# Substitutions in a minibinder against a glutathione S-transferase domain protein

The starting design was a 67-residue minibinder that laid helices 1 and 3 against its target, a glutathione S-transferase domain protein from Alphaproteobacteria. All structures and binding effects described here were computed, not measured.

Target sequence: MTPAYKILTVSEWAVAEAAGLYEGSDVDRADGFIHLSTDAQLHETARKHYAGRDDLMILTLDADHPPLKALIRWEPSRGGALFPHIYGDLRTEWVMAARPASVDADGRLRIDP

Starting design: MSILYALFRIVRIAFKNGLPELAFEIVYEFAKNEKDEKERRILKEAFEELAKKLGISPEYIKEFKKR

Structure prediction before any mutation:
């Protein structure tokens, strides 16, 4: 198991869960893939892109799950580190856990138990 | 159980029953009447997300809000 995480809004998750499919954020769609983070990347992603948001969900995925693994490419960002990207839609049945979260104005991520 | 949790369960049921447009209408009515600022923001964003998911045109949304 290789854990990977998606940060999205409560509103995005509510609609995706009802429909069974998450097609990505506006940024994901513009880039052509759904952005994920590793354990090591999660807090920096939250700080850089979600500061001040109190209405988030953190989805936990297994990047080794065969149907998801087939869609994942590990690609470098500007910092050179490899980030997992989903080239396709995320089926909500692949989500192992969905936890409410917030990022304060200072960029600190809090994940509800 | 929060009102958002109950509402989003209703949205899920609407999708399961082939009535996703009903979810769109319900979320709009709750967003319009919600007094809690955070919950209202979440509902407005869900309404917008539903519109995108369902391919609902800006023109239809404009007319719908007049009702």
């Amino acid at each position: 198991m290789t854990p990977a995480y998606k940060i999205l809004t409560v509103s995005e998750w509510a609609v995706a869960e009802a429909a069974g499919l998450y097609e990505g954020s506006d940024v994901d769609r513009a880039d052509g893939f759904i952005h994920l983070s590793t354990d090591a990347q999660l807090h920096e992603t939250a700080r850089k892109h979600y500061a001040g948001r109190d209405d988030l969900m953190i989805l936990t995925l297994d990047a080794d799950h065969p149907p998801l693994k087939a869609l994942i490419r590990w690609e470098p960002s500007r910092g050179g580190a490899l980030f997992p990207h989903i080239y396709g839609d995320l089926r909500t049945e692949w989500v192992m856990a969905a936890r409410p979260a917030s990022v304060d104005a200072d960029g600190r991520l809090r994940i509800d138990p | 159980m929060s009102i958002l949790y109950a509402l989003f369960r209703i949205v899920r049921i609407a999708f399961k029953n082939g009535l996703p447009e009903l979810a769109f209408e319900i979320v709009y009515e709750f967003a319009k009447n919600e007094k809690d600022e955070k919950e209202r923001r979440i509902l407005k964003e869900a309404f917008e997300e539903l519109a995108k998911k369902l391919g609902i045109s800006p023109e239809y949304i404009k007319e719908f809000k007049k009702r």

On binder helix 1, F8, R12 and F15 covered target A14, E17, A18 and A19. Helix 3 set binder L50 against target V15, while its charged residues met mostly acidic partners, including target E23, D26, D54 and D55.

1. The first round introduced V11Y/I42S/E49Y/K52N. Binder V11 had grazed target A18, I42 had contacted target S11 and D55, E49 had lain against target E12 and V15, and K52 had paired with target D26. The predicted hold on the target was far looser. No reliable pose emerged to show why, and the starting sequence remained the working design.

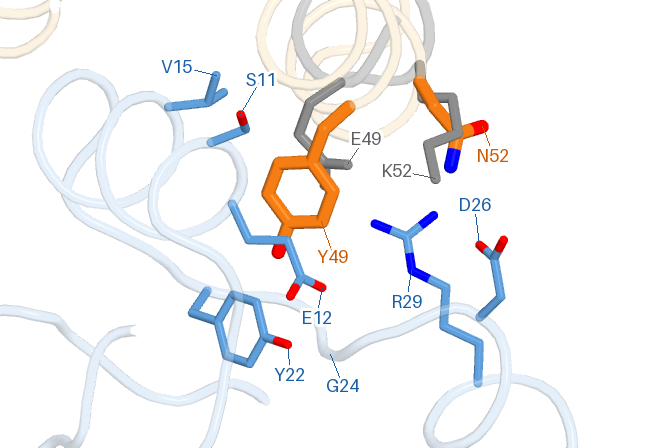
E49Y/K52N overlaid on the earlier pose, with old side chains gray, new ones orange and target residues, including E12, V15 and D26, blue. These views use one predicted model apiece and draw its polar contacts as dashes; a bond that most other predictions lack is treated as absent in the text.

2. In F8L/R12H/I42L, the replaced residues had respectively touched target A14, formed a salt bridge with target E17, and contacted target S11 and D55. The variant was expected to bind much less tightly than the working design. The binder shifted: L8 met target W13 and A14, H12 hydrogen-bonded to the target E17 backbone, and L42 kept only target D55. New contacts along helix 1 apparently failed to offset lost salt bridges to target R53 and D55.

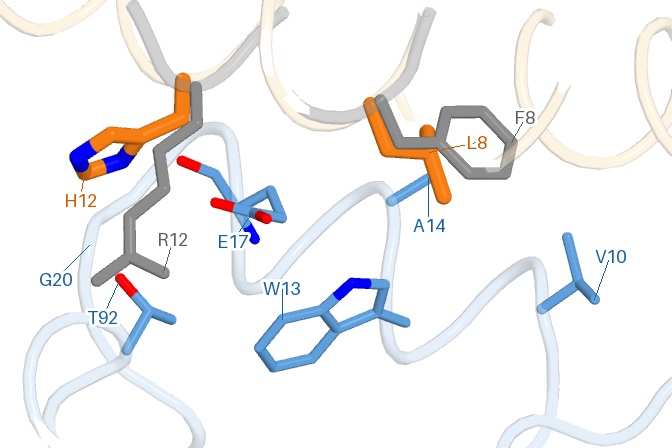
R12H/F8L near target W13, A14 and E17, with the old binder overlaid on the new pose.

3. Next came F15Y/K38L/E49L. Binder F15 had covered target A18 and A19, K38 had hydrogen-bonded to the target D54 backbone, and E49 had sat near the like charge of target E12. The modelled complex was tighter, and this became the working design. Y15 kept both alanine contacts, L38 rested on target D54, and L49 lay across target S11, E12 and V15. Relief of charge repulsion at position 49 plausibly helped, although no substitution was tested alone.

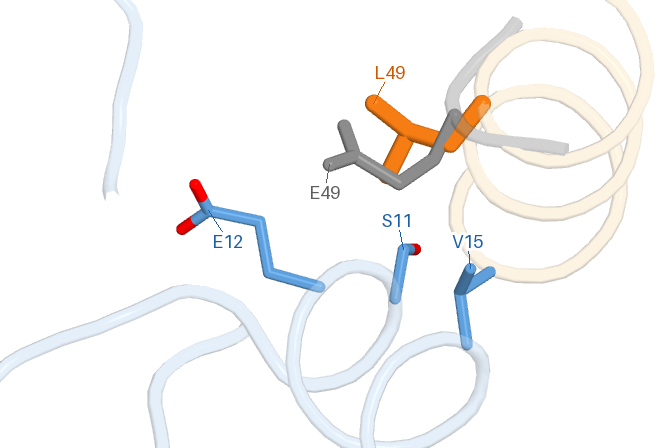
E49L beside target S11, E12 and V15.

4. F8L/K16E/K53I altered the ring on target A14, a lysine skimming target E17 through G20, and the lysine paired with target E23. Predicted affinity was far lower, and no dependable pose was found. Removing a salt bridge while bringing an acid near target E17 may have suited this acidic surface poorly.

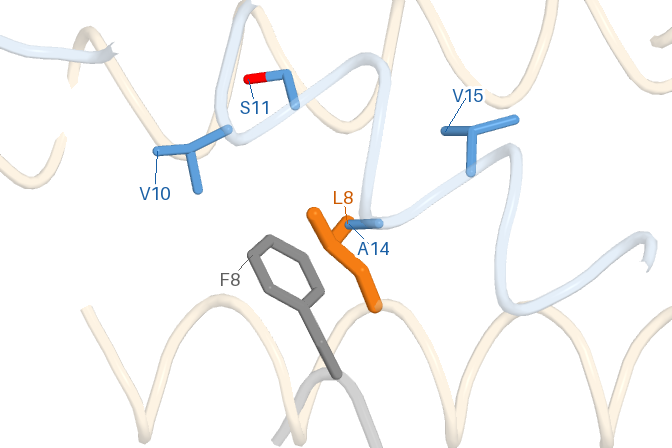
F8L overlaid on the earlier pose near target V10 and A14.

5. Before R12Y/A46P/K52L, binder R12 and K52 had paired with target E17 and D26, respectively, and A46 had touched target S11. The substitutions made the computed interaction much weaker. The binder could not be placed reliably; proline, lacking a backbone amide hydrogen, may have disrupted helix 3.

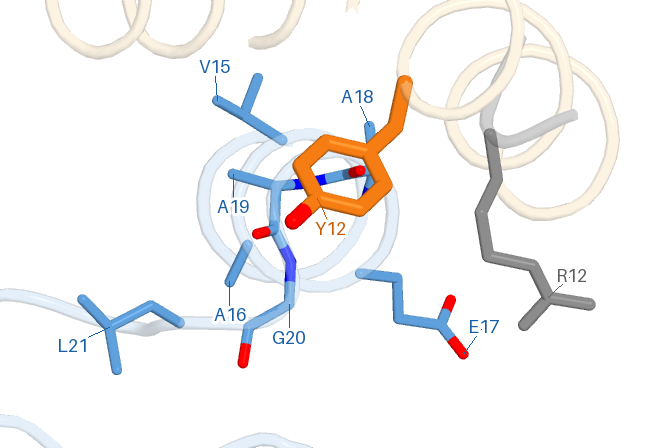
R12Y overlaid on the earlier pose near target E17 and A18.

6. R12A/Y15F/K16R changed the arginine paired with target E17, the ring on target A18 and A19, and the lysine brushing that same stretch. The predicted hold was looser. A12 touched only target A18, F15 kept both alanines, and R16 hydrogen-bonded to the target E17 backbone. These contacts did not establish which substitution was responsible.

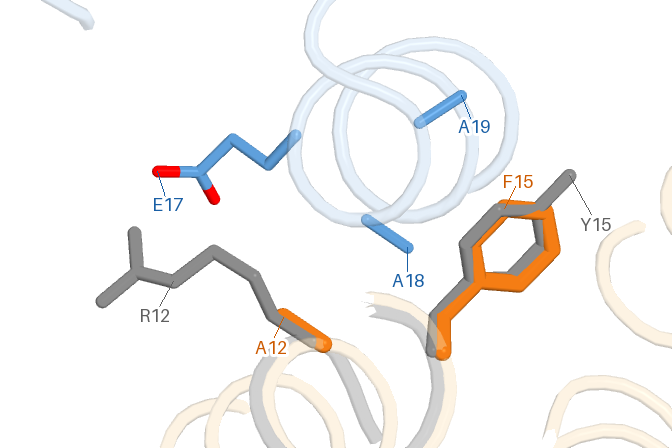
Y15F/R12A beside target E17, A18 and A19.

7. This round combined R12I/I42F/E45L/K53I. Binder R12 and K53 had paired with target E17 and E23, I42 had contacted target V10, S11 and D55, and E45 had hydrogen-bonded to target T9. The variant was expected to bind far less tightly and had no credible pose. Extra bulk at position 42 and the combined loss of polar contacts were possible causes.

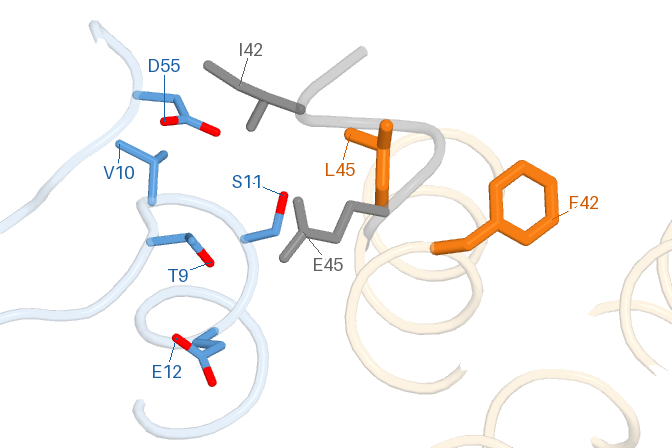
E45L/I42F near target T9, V10, S11 and D55.

8. E45L/A46G/L50A replaced residues that had rested on target T9 and S11, on S11 alone, and on V15, respectively. The complex was predicted to be much looser, with its geometry unresolved. Smaller side chains at positions 46 and 50 probably removed packing, and glycine may also have destabilized the helix.

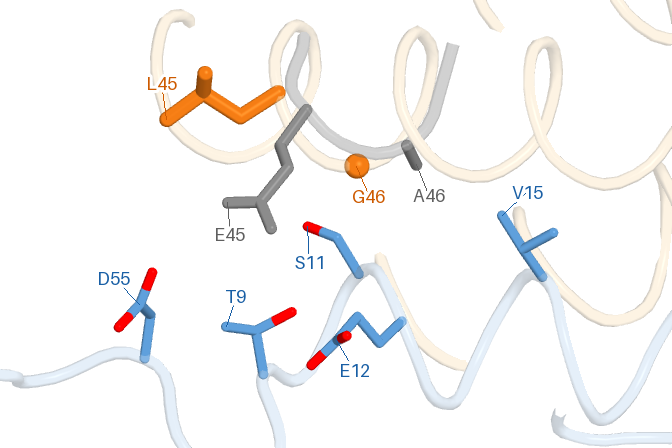
E45L/A46G overlaid on the earlier pose near target T9 and S11.

9. K16N/I42E/E45R/K53R affected a glancing contact near target A18, packing against target V10 and D55, the hydrogen bond to target T9 and the salt bridge to target E23. Computed affinity was far lower. No trustworthy pose resulted, but a glutamate at position 42 might have been repelled by target D55.

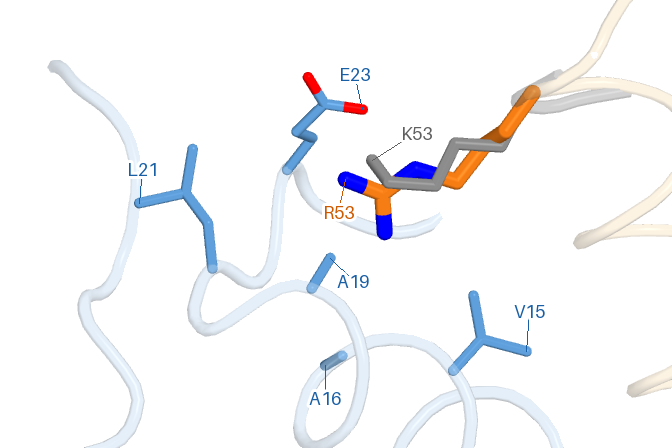
K53R overlaid on the earlier pose near target A19 and E23.

10. F8H/Y15F/K52E/K53F exchanged the rings over target A14, A18 and A19 and the lysines paired with target D26 and E23. It made the predicted interaction far weaker and left the placement uncertain. Trading those lysines for an acid and a hydrophobe likely spoiled the charge match.

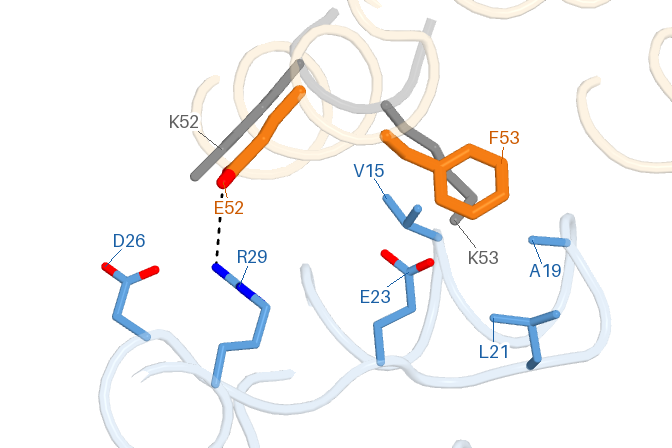
K53F/K52E near target A19, E23, D26 and R29.

11. The next substitutions were F8N/K16L/R41F/K53M. Binder F8 had covered target A14, K16 had grazed target E17 through G20, and R41 and K53 had paired with target D54 and E23. The modelled hold was far looser, without a settled pose. The loss of aromatic packing together with both salt bridges offered a plausible reason.

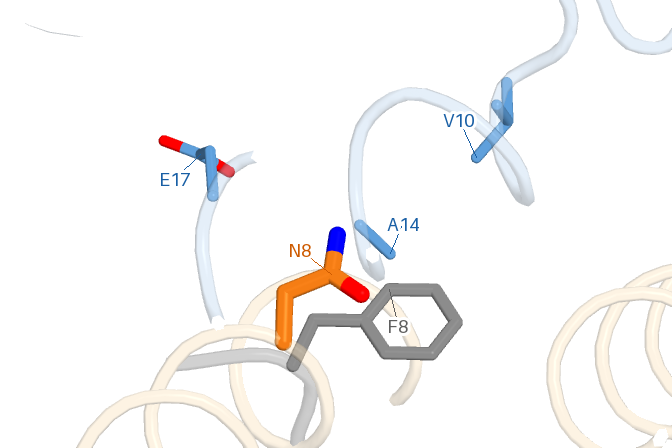
F8N overlaid on the earlier pose near target V10, A14 and E17.

12. Before Y5V/Y15L/K16N/E45Q, binder Y5 had touched target P100, Y15 and (faintly) K16 had met target A18 and A19, and E45 had hydrogen-bonded to target T9. The variant was expected to bind much less tightly. V5 and N16 made no lasting contact, L15 reached only target A18, and Q45 hydrogen-bonded to target S11. Packing against target V15, E17 and D55 also thinned, suggesting that the binder sat less snugly without the two rings.

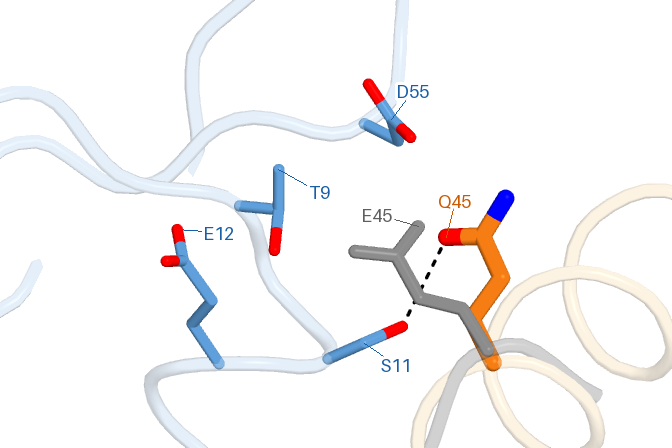
E45Q beside target T9, S11, E12 and D55.

13. K16E/E45Q/L50Y changed the lysine near target E17, the hydrogen-bond partner of target T9 and the leucine on target V15. The predicted complex was far looser and had no well-defined arrangement. Tyrosine may have crowded target V15, and the new glutamate may have repelled target E17.

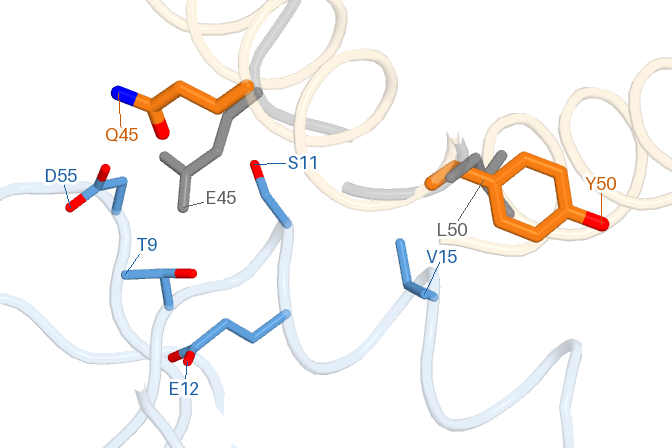
E45Q/L50Y near target T9, S11 and V15.

14. F8L/R12N/Y15D/I42V altered the helix 1 residues covering target A14 and E17 through A19, plus the isoleucine on target V10 and D55. Predicted affinity was much lower, and no pose was convincing. Shorter side chains, including a charged one facing the target alanines, probably gave poorer nonpolar coverage.

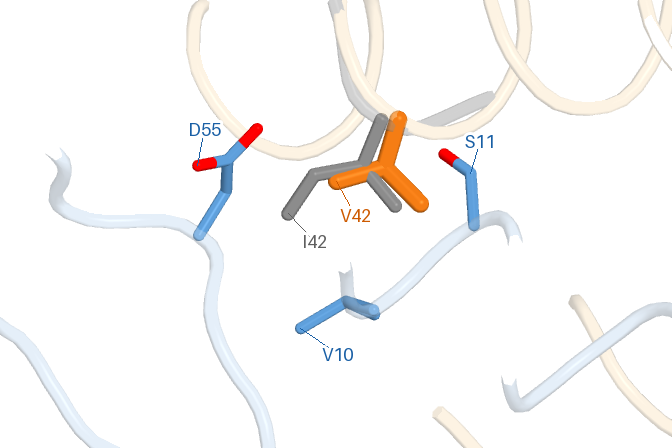
I42V beside target V10, S11 and D55.

15. This round introduced Y5F/R12A/E45D/I56F. Binder Y5 had touched target P100, R12 had paired with target E17, E45 had contacted target T9 and S11, and loop residue I56 had lacked a steady partner. The computed interaction was stronger, and the variant became the working design. F5 reached target V10, M57 and P100, while A12 and K16 rested on target A18. D45 retained only an unfavorable proximity to target D55, and F56 made no stable contact. Broader nonpolar packing by F5 may have outweighed lost salt bridges to target E17 and D26, although its contribution was not isolated.

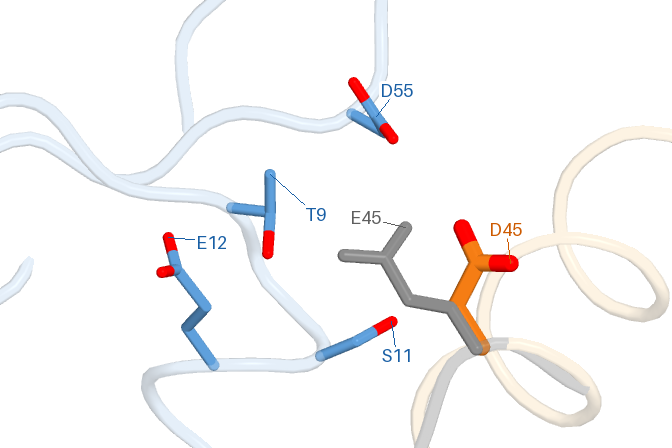
E45D beside target T9, S11, E12 and D55.

16. In K16R/I42T/D45S/A46D, the old residues had respectively hydrogen-bonded to the target E17 backbone, packed against target V10 and D55, sat near target D55, and touched target S11. The predicted hold was far looser, with no reliable pose. Polar groups at the packing positions 42 and 46 may have been costly to bury.

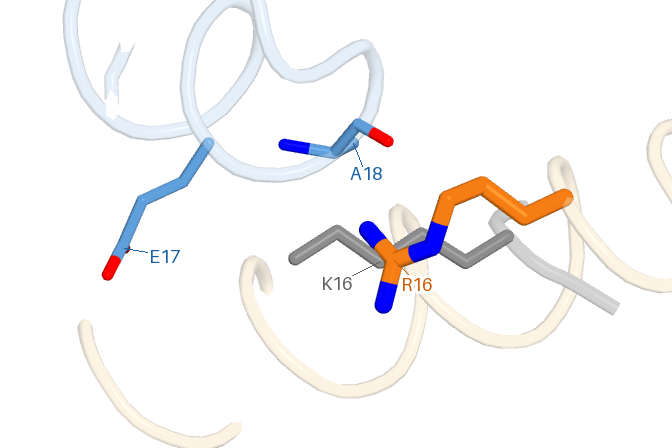
K16R overlaid on the earlier pose near target E17 and A18.

The best design came from round 15 and carried Y5F/R12A/F15Y/K38L/E45D/E49L/I56F. It was predicted to bind more tightly than the starting design, through a confidently modelled interface.

Final design: MSILFALFRIVAIAYKNGLPELAFEIVYEFAKNEKDELERRILKDAFELLAKKLGFSPEYIKEFKKR

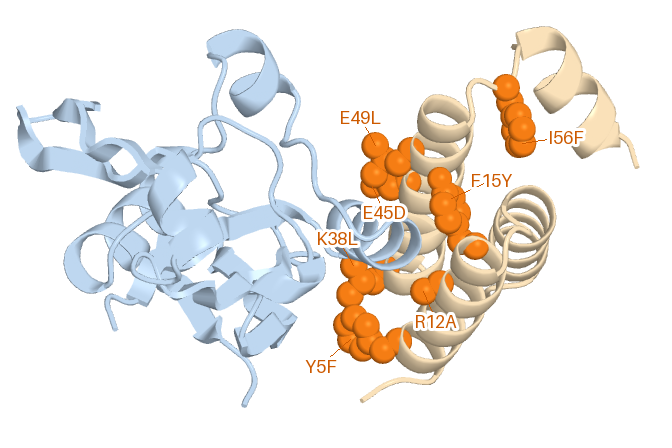
The final complex, with the target pale blue, the binder pale orange and side chains differing from the start as orange spheres.

Overall, the predictions favored nonpolar packing flanked by basic residues, although the grouped substitutions left individual preferences tentative. On helix 1 they favored aromatic rings: F5 against target V10, M57 and P100, F8 on target A14, and Y15 over target A18 and A19. On helix 3 they favored aliphatic side chains: L38 on target D54, I42 on target V10 and D55, a small A46 on target S11, L49 rather than an acid beside target E12, and L50 on target V15. Binder R41 and K53 supplied salt bridges to target D54 and E23, and K16 hydrogen-bonded to the target E17 backbone, whereas the salt bridges from positions 12 and 52 appeared dispensable in the final context.

The predictions disfavored variants that removed the helix 1 rings, put acids at binder positions 16, 42, 46 or 52, or placed proline or glycine at position 46. Every variant that replaced binder F8, K16, I42, A46, L50 or K53, even conservatively, was predicted to bind less tightly.